# Side-chain substitutions in a minibinder against a Streptomyces STAS domain protein

The binder covers a largely nonpolar surface on a STAS domain-containing protein from Streptomyces. Helices and adjoining loops form this surface, which presents leucine, isoleucine, alanine and cysteine side chains alongside a few polar and charged groups.

Target sequence, which may be one domain of the protein: MTVPPFDSHAVTYLGAARVTLVGELDLDTAPCVWKSVAACLAEQPKSLRLDLTDVCFCDCAGVNALLGARRSVLRAGVELVVEGIGPQLARLLDLIGASDILLEGHVAVATVPARLG

Starting sequence of the 94-residue minibinder: GIKIYREGISDEFVRRLEEKLRPYADDLERMGISIRLRREGDYVVIEVWYRNKKGDPLMLFGLRFRATVDPKYIINSIAVRVKLAINVLKEVHN

In silico complex, binder last:
Amino acid sequence: MTVPPFDSHAVTYLGAARVTLVGELDLDTAPCVWKSVAACLAEQPKSLRLDLTDVCFCDCAGVNALLGARRSVLRAGVELVVEGIGPQLARLLDLIGASDILLEGHVAVATVPARLG
Amino acid sequence: GIKIYREGISDEFVRRLEEKLRPYADDLERMGISIRLRREGDYVVIEVWYRNKKGDPLMLFGLRFRATVDPKYIINSIAVRVKLAINVLKEVHN
Repeated sequence: MTVPPFDSHAVTYLGAARVTLVGELDLDTAPCVWKSVAACLAEQPKSLRLDLTDVCFCDCAGVNALLGARRSVLRAGVELVVEGIGPQLARLLDLIGASDILLEGHVAVATVPARLG
Repeated sequence: GIKIYREGISDEFVRRLEEKLRPYADDLERMGISIRLRREGDYVVIEVWYRNKKGDPLMLFGLRFRATVDPKYIINSIAVRVKLAINVLKEVHN
């Protein structure tokens, strides 16, 4: 067995949440992702960074998990940044036509000043 | 129809899989989803493939089960993933 065990862990610091995923993202591991995201959102962060750098494999169930997580974060009014999309996942997203949805959610944190009030 | 390709897999297994997937047959055909089944030694290997409009192939799921696993469990595992693939493709194409 050469694949690391799946792990999903969340840290929140100063209103910025980070969920780090490690291993294979698929049907069996999707609930862990949703639980970590829900835990972060319960603390009402300003932003959530979904770090996929150590995801070594993602299938269509994994994409579904990411789309569901994205919907939850955006519905909560929280800024989403998706990072670390590797070549395998990027290829999958491209072929099914999902690149714009998740890569647009990967939009760099805008530095444009927001108007207050 | 449902496109199922097999090597070393019984006709009964394929028939049961086709029956389980019947509710999705039109979606599977329209979306270019096919299923490949093969026996590799002590394992049953399943691949769910998608072919986009440009003709590019992509494996959406790959599963391996020991051949001693209950066929009903294997069939249900395939069906869950087929339904999920259809839903994902519908979401991204709408």

All structures and binding effects described here are computed rather than measured.

In the starting model, the binder's fourth strand runs past target Asp59, Cys60 and Ala61 and also reaches target Leu92 and Leu95. Its second helix lies across target Cys60, Asn64 and Leu67 and extends to the target segment from Ile96 to Ile101. Its third strand meets target Leu95 and Ile96. Each candidate is made from the template, meaning the best design at that point, and is compared with it.

## The fourth strand and the polar contacts

The first candidate changes binder Leu58 to Val in the fourth strand, where the leucine rests against target Leu92 and Leu95. The substitution appears to improve predicted binding greatly, and this candidate becomes the template. Val58 keeps the contact with target Leu95 and gives up target Leu92, so added contact does not explain the gain. Valine branches at its β-carbon, a shape that favors extended backbone, and it may steady the strand or fit the space more easily.

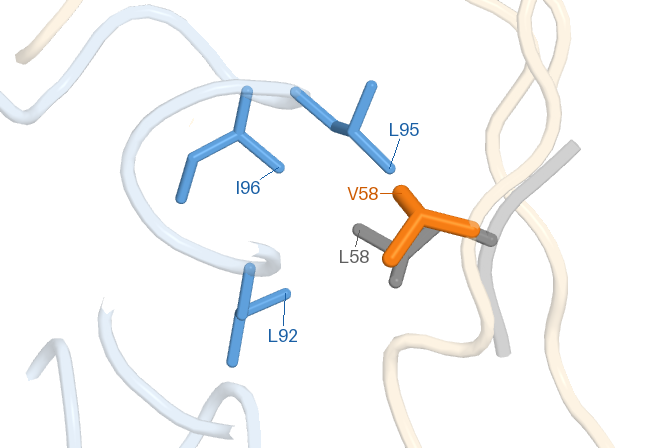
Binder Leu58 to Val, with the old side chain in gray, the new one in orange, and target Leu92, Leu95 and Ile96 in blue. These views use one predicted model apiece and draw its polar contacts as dashes; the discussion ignores those that don't recur across predictions.

Binder Phe61 to Asn is combined with Leu84 to Met. Phe61, in the fourth strand, covers target Asp59, Cys60 and Ala61, while Leu84, in the second helix, touches target Ala61 and Asn64. The computed binding outlook is likely negative, and the template stands. Asn61 trades the ring's packing for a hydrogen bond to target Asp59, and Met84 touches target Leu27 and Ala61 but leaves Asn64. The hydrogen bond may not repay the lost nonpolar cover, although either substitution could be responsible.

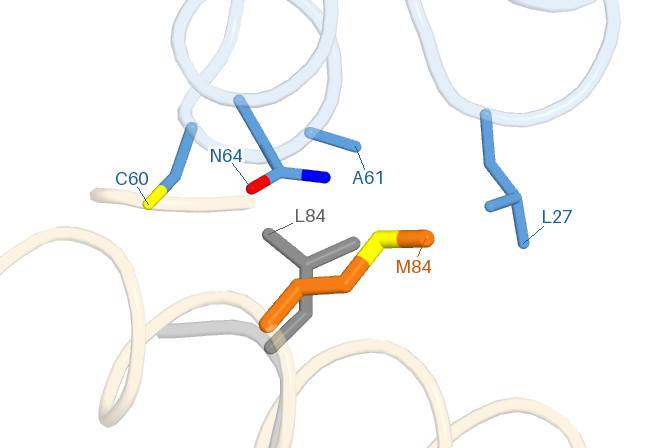
Binder Leu84 to Met, with target Leu27, Cys60, Ala61 and Asn64.

Binder Glu91 to Asp shortens a second-helix side chain that lies against target Leu67 and forms a salt bridge with target Arg71. In terms of predicted binding, this is a step backward from the template. Asp91 retains the salt bridge but no longer reaches the leucine. The extra methylene of glutamate probably lets one residue supply both charge pairing and nonpolar contact.

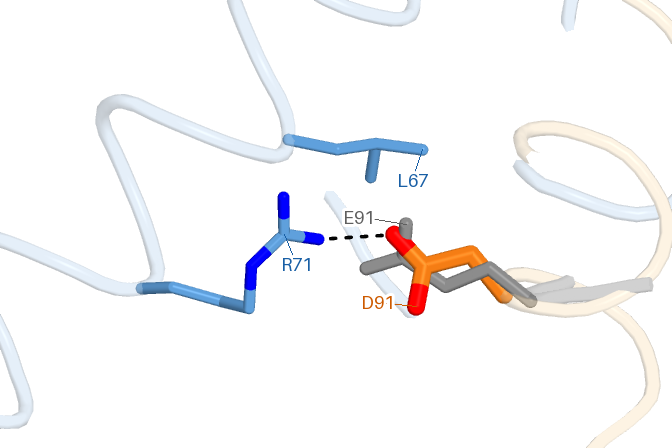
Binder Glu91 to Asp, with target Leu67 and Arg71.

## The surface around target Cys60

Binder Ala85 to Gly removes a methyl group from the second helix, at a position that only grazes target Cys60. The substitution appears to have little effect on modelled binding and is not carried forward. Gly85 remains at the margin of the cysteine, and binder Phe61 loses its contact with target Asp59. Neither that contact nor the methyl group seems to contribute much here.

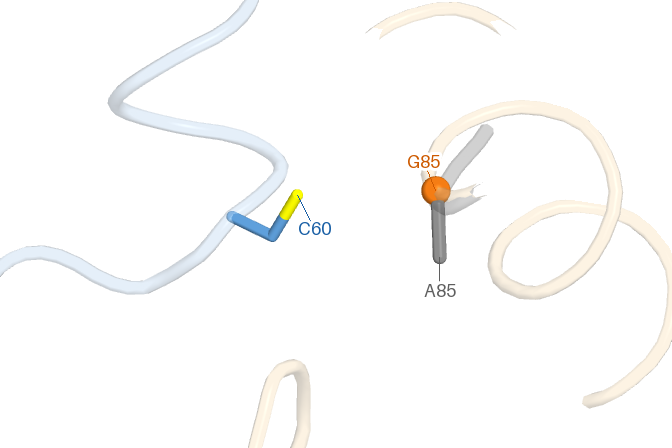
Binder Ala85 to Gly, with target Cys60.

The next candidate pairs binder Leu60 to Ile with Arg81 to Lys. Leu60, in the fourth strand, sits against target Cys60 and shares a backbone hydrogen bond with it, while Arg81, in the second helix, leans on target Leu27. The predicted binding outlook is strongly negative. The candidate has no reliable placement on the target, so its contacts cannot be read. Both substitutions preserve chemical class, which suggests that side-chain shape matters at one or both positions.

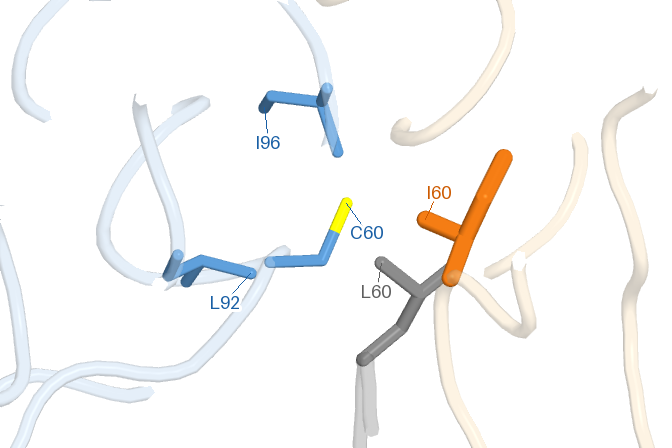
Binder Leu60 to Ile, with target Cys60, Leu92 and Ile96.

Binder Asp56 to Leu and Leu60 to Val both fall in the fourth strand, where Asp56 touches target Leu95 and Leu60 engages target Cys60. In terms of computed binding, the pair is a large step backward from the template. Val60 keeps both the backbone hydrogen bond and the packing against the cysteine, whereas Leu56 scarcely reaches target Leu95. The loss may reflect that weakened contact, a poorer fit of the shorter valine, or both.

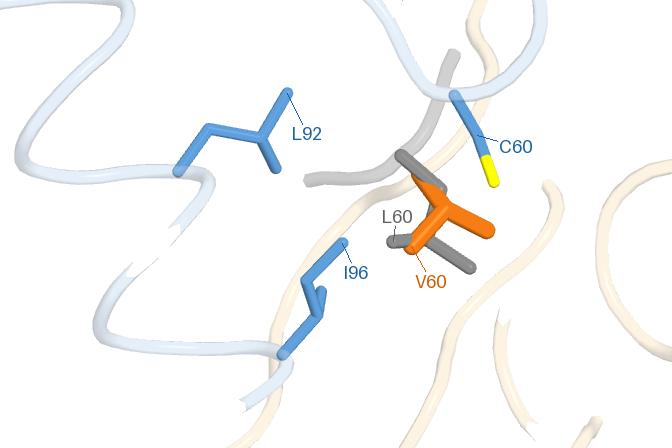
Binder Leu60 to Val, with target Cys60, Leu92 and Ile96.

## The second helix and its neighboring strands

Binder Val92 to Ala trims a residue near the end of the second helix that nestles among target Gly97, Ala98 and Ile101. The substitution appears to impair predicted binding severely. No dependable bound arrangement emerges. The two methyl groups of valine probably fill a shallow nonpolar hollow that alanine is too small to occupy, anchoring this end of the helix.

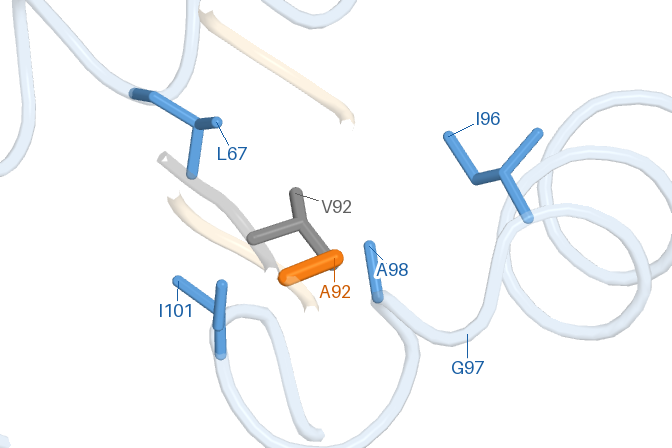
Binder Val92 to Ala, with target Leu67, Ile96, Gly97, Ala98 and Ile101.

Binder Leu84 to Gln and Val88 to Ser alter successive turns of the same helix. In the template, Leu84 meets target Ala61 and Asn64, and Val88 meets target Cys60, Asn64 and Leu67. The modelled binding outlook is strongly negative, and the binder's position on the target becomes uncertain. Polar side chains are costly to bury without well-placed partners, which may explain the result, but the share of each substitution is unknown.

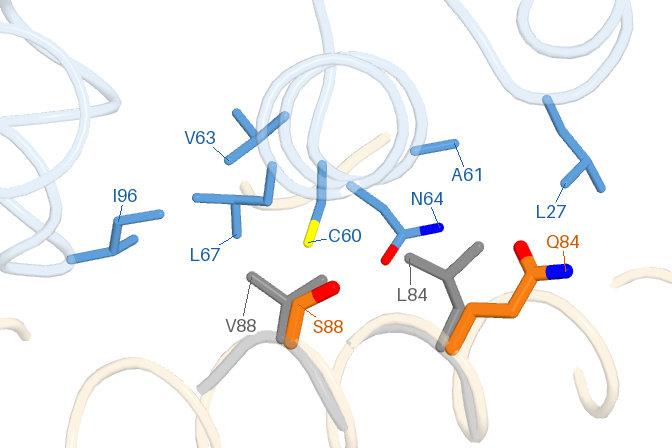
Binder Leu84 to Gln and Val88 to Ser, laid onto the template's pose, with target residues including Cys60, Ala61, Asn64 and Leu67.

Binder Tyr50 to Phe removes the hydroxyl from a third-strand ring that lies against target Ile96. In terms of predicted binding, this is a large step backward from the template. Phe50 still touches the isoleucine, but binder Leu89 no longer does. The hydroxyl may help hold the binder's sheet and helix in register around target Ile96, although it has no evident hydrogen bond to the target.

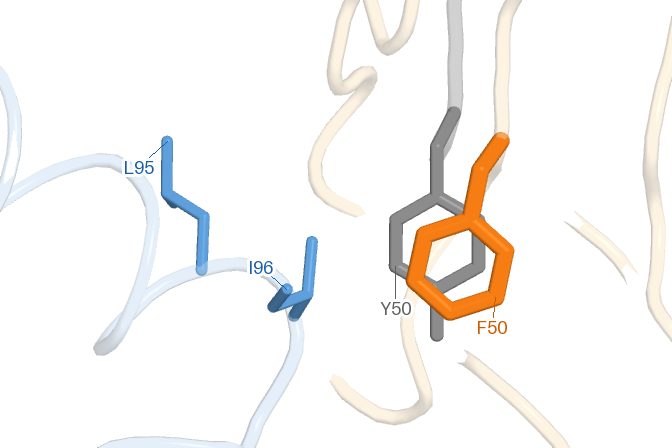
Binder Tyr50 to Phe, with target Leu95 and Ile96.

Binder Asp56 to Glu is combined with Leu84 to Ile. The aspartate contacts target Leu95, and the leucine contacts target Ala61 and Asn64. The pair appears to improve computed binding, and both substitutions join Val58 in the new template. Glu56 and Ile84 touch the same target residues as their predecessors, so the contacts do not explain the gain. A longer aliphatic stem at position 56 or a closer fit at position 84 is plausible, but neither can be credited alone.

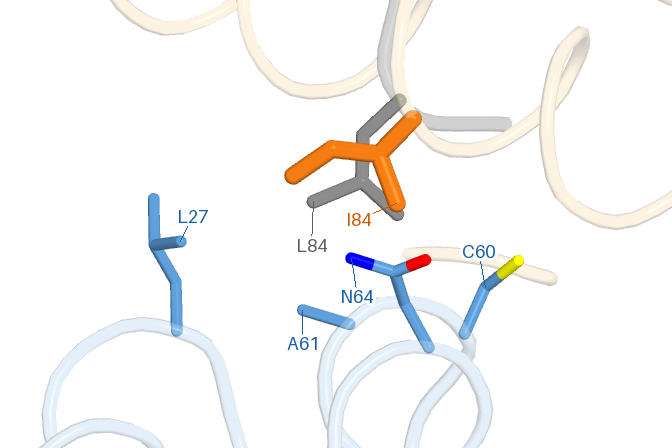
Binder Leu84 to Ile, with target Leu27, Cys60, Ala61 and Asn64.

Binder Leu89 to Pro accompanies Val92 to Ala in the next candidate. Leu89 rests on target Ile96, and Val92 on target Gly97, Ala98 and Ile101. The predicted binding outlook is strongly negative, with no trustworthy model of the complex. Proline lacks the amide hydrogen needed within a helix and may distort this one. However, the alanine substitution alone causes a large loss in the earlier template, so the cost of the proline cannot be separated.

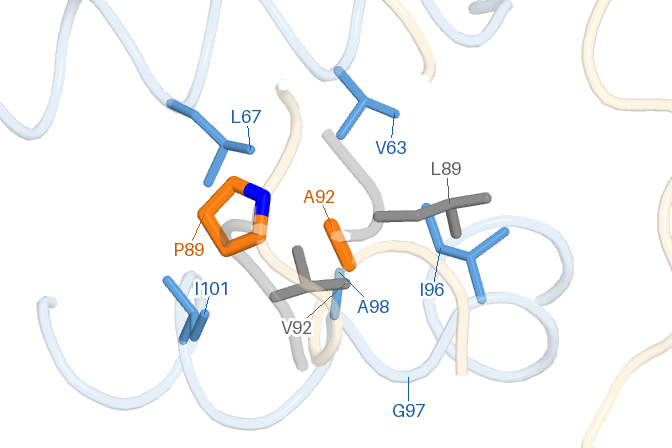
Binder Leu89 to Pro and Val92 to Ala, laid onto the template's pose, with target residues including Ile96, Gly97, Ala98 and Ile101.

## Contacts with the target loops and with target Leu95 and Ile96

Binder Glu56 to Ala is paired with Phe61 to Asn. Glu56 lies against target Leu95, and Phe61 spans target Asp59, Cys60 and Ala61. In terms of modelled binding, the pair is a step backward from the template. Ala56 makes no persistent contact, and Asn61 again exchanges packing for a hydrogen bond to target Asp59. Both candidates containing Asn61 fall behind, which is consistent with a preference for the ring, though each carries a second substitution.

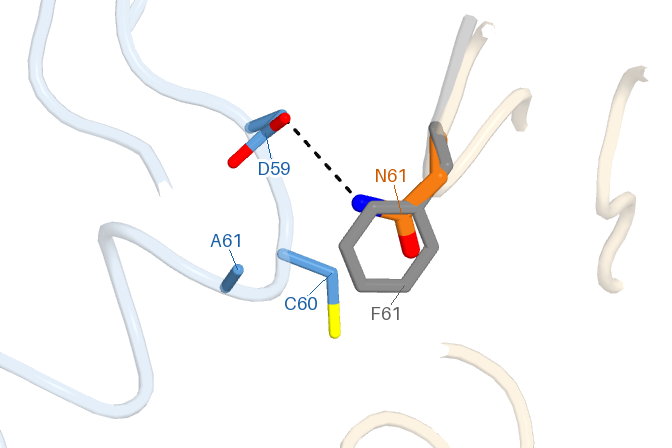
Binder Phe61 to Asn, with target Asp59, Cys60 and Ala61.

Binder Arg81 to Val replaces a second-helix residue that, in the current template, only brushes target Leu27. The substitution appears to impair predicted binding greatly, and the binder cannot be placed with confidence. So slight a contact does not account for the loss. Valine is less favorable in helices than arginine, and the long, charged side chain may also support the binder's own fold.

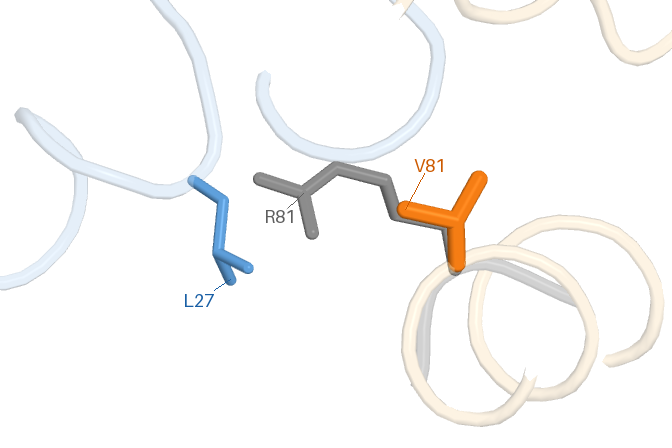
Binder Arg81 to Val, laid onto the template's pose, with target Leu27.

Binder Tyr50 to Met puts a flexible chain in place of the ring that contacts target Ile96. The computed binding outlook is strongly negative, and the bound geometry is unresolved. Together with the phenylalanine candidate, this suggests that nonpolar character alone is insufficient and that the position favors a ring bearing a hydroxyl.

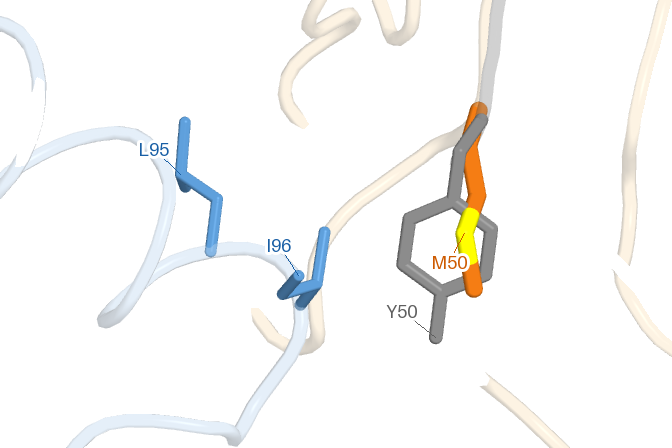
Binder Tyr50 to Met, laid onto the template's pose, with target Leu95 and Ile96.

Binder Leu60 to Asp changes the residue that meets target Cys60 through both packing and a backbone hydrogen bond. In terms of predicted binding, this is a large step backward from the template. The complex is too uncertain for new contacts to be assigned. A carboxylate would probably have to shed water in nonpolar surroundings, and aspartate's low strand propensity could also disturb the backbone pairing.

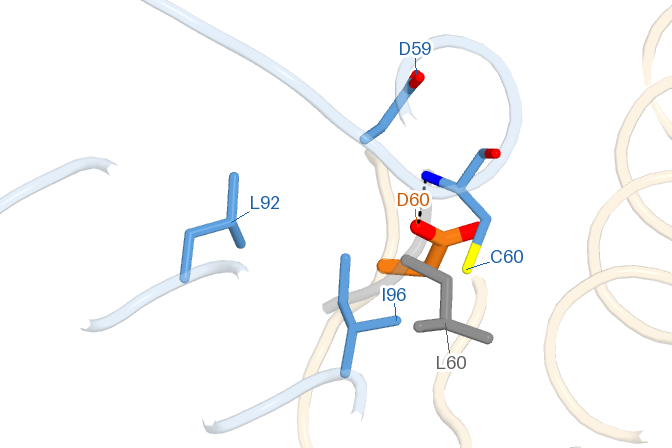
Binder Leu60 to Asp, with target Asp59, Cys60, Leu92 and Ile96.

## The fourth strand and the first helix

Binder Val58 to Ile adds a carbon to a side chain that touches target Leu95. The substitution appears to leave modelled binding essentially unchanged, and the template keeps valine. Ile58 contacts the same leucine. The similar standing of valine and isoleucine, given the earlier gain over leucine, suggests that β-branching matters more than size here.

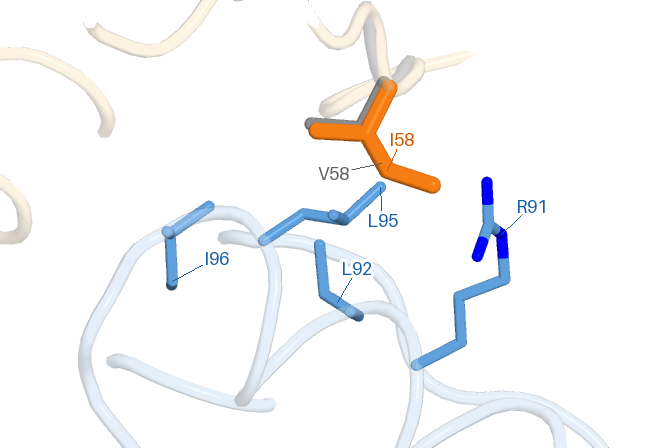
Binder Val58 to Ile, with target Arg91, Leu92, Leu95 and Ile96.

Binder Phe61 to Pro replaces the side chain lying over target Asp59, Cys60 and Ala61. The predicted binding outlook is strongly negative, and no credible placement of the binder results. Proline removes the aromatic surface and constrains the backbone, which may unsettle the adjacent hydrogen bond between binder Leu60 and target Cys60.

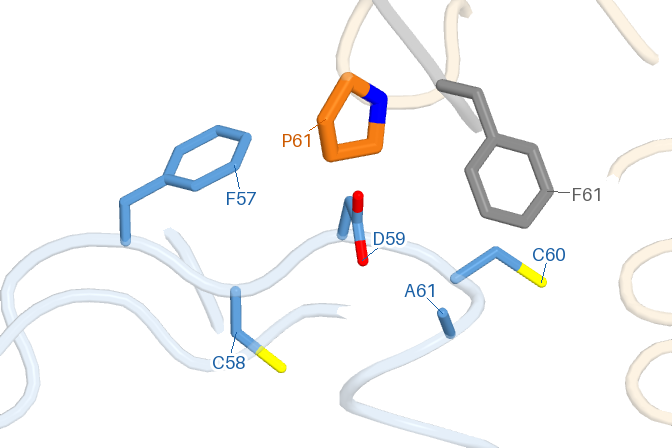
Binder Phe61 to Pro, laid onto the template's pose, with target Phe57, Cys58, Asp59, Cys60 and Ala61.

Binder Leu28 to Met lies in the first helix, where the leucine has no lasting contact with the target. In terms of computed binding, it is neither a gain nor a loss, and the template is retained. Met28 also stays clear of the target, and the fold presumably accommodates either nonpolar side chain.

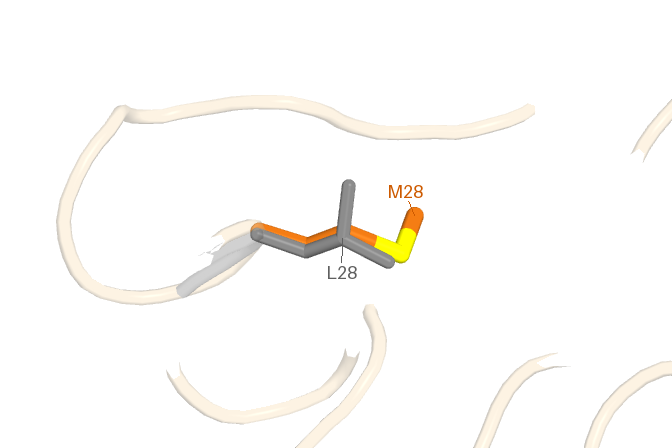
Binder Leu28 to Met, with no target residue near enough to be drawn.

Binder Glu19 to Arg is combined with Pro57 to Glu. Glu19, in the first helix, does not engage the target, and Pro57, in the fourth strand, skims target Leu95. The pair appears to have little effect on predicted binding and is not carried forward. Arg19 remains out of contact, and Glu57 only grazes target Arg91 and Leu95, without an evident salt bridge. Both positions are probably exposed enough to tolerate these changes in charge.

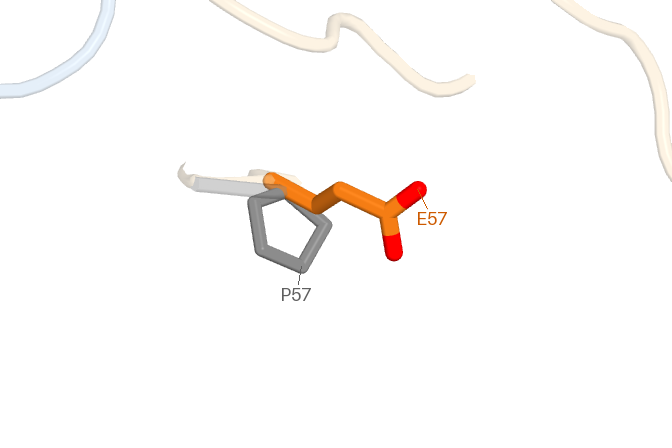
Binder Pro57 to Glu, with no target residue near enough to be drawn.

## The interface as a whole

The best design carries binder Asp56 to Glu, Leu58 to Val and Leu84 to Ile. Its predicted binding is far better than that of the starting design, and its interface is modelled with confidence.

Sequence of the best design: GIKIYREGISDEFVRRLEEKLRPYADDLERMGISIRLRREGDYVVIEVWYRNKKGEPVMLFGLRFRATVDPKYIINSIAVRVKIAINVLKEVHN

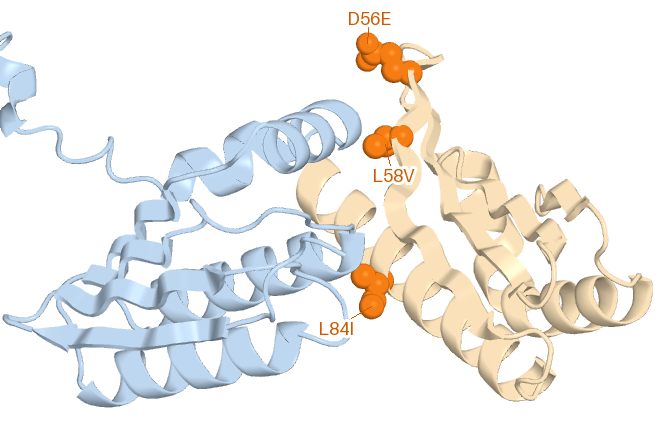
The whole final complex, with the target in pale blue, the binder in pale orange, and the substituted binder side chains Glu56, Val58 and Ile84 as orange spheres.

The predictions favor a binder that combines backbone hydrogen bonds with closely fitted nonpolar side chains. Around target Cys60 and Ala61, they favor binder Leu60, paired with the cysteine's backbone, and the aromatic Phe61. Around target Leu95 and Ile96, they favor binder Tyr50 and a β-branched valine or isoleucine at position 58, with Leu89 completing the packing. Binder Asn52 and His93 form hydrogen bonds to the backbone of target Leu95 and Ile96 respectively, but no candidate tests them.

Along the binder's second helix, the favored pattern is aliphatic residues at positions 84 and 88, valine at 92 against target Gly97, Ala98 and Ile101, and a glutamate at 91 long enough to reach both target Leu67 and Arg71. Binder Glu56 and Ile84 are favored as a pair, and Arg81 is best retained despite its slight contact. The predictions argue against shortening binder residues 91 or 92, removing the Tyr50 hydroxyl, or placing aspartate at 60 or proline at 61. Less directly, because the evidence comes from paired substitutions, they also disfavor β-branching at 60, proline at 89, and polar side chains at 61, 84 and 88.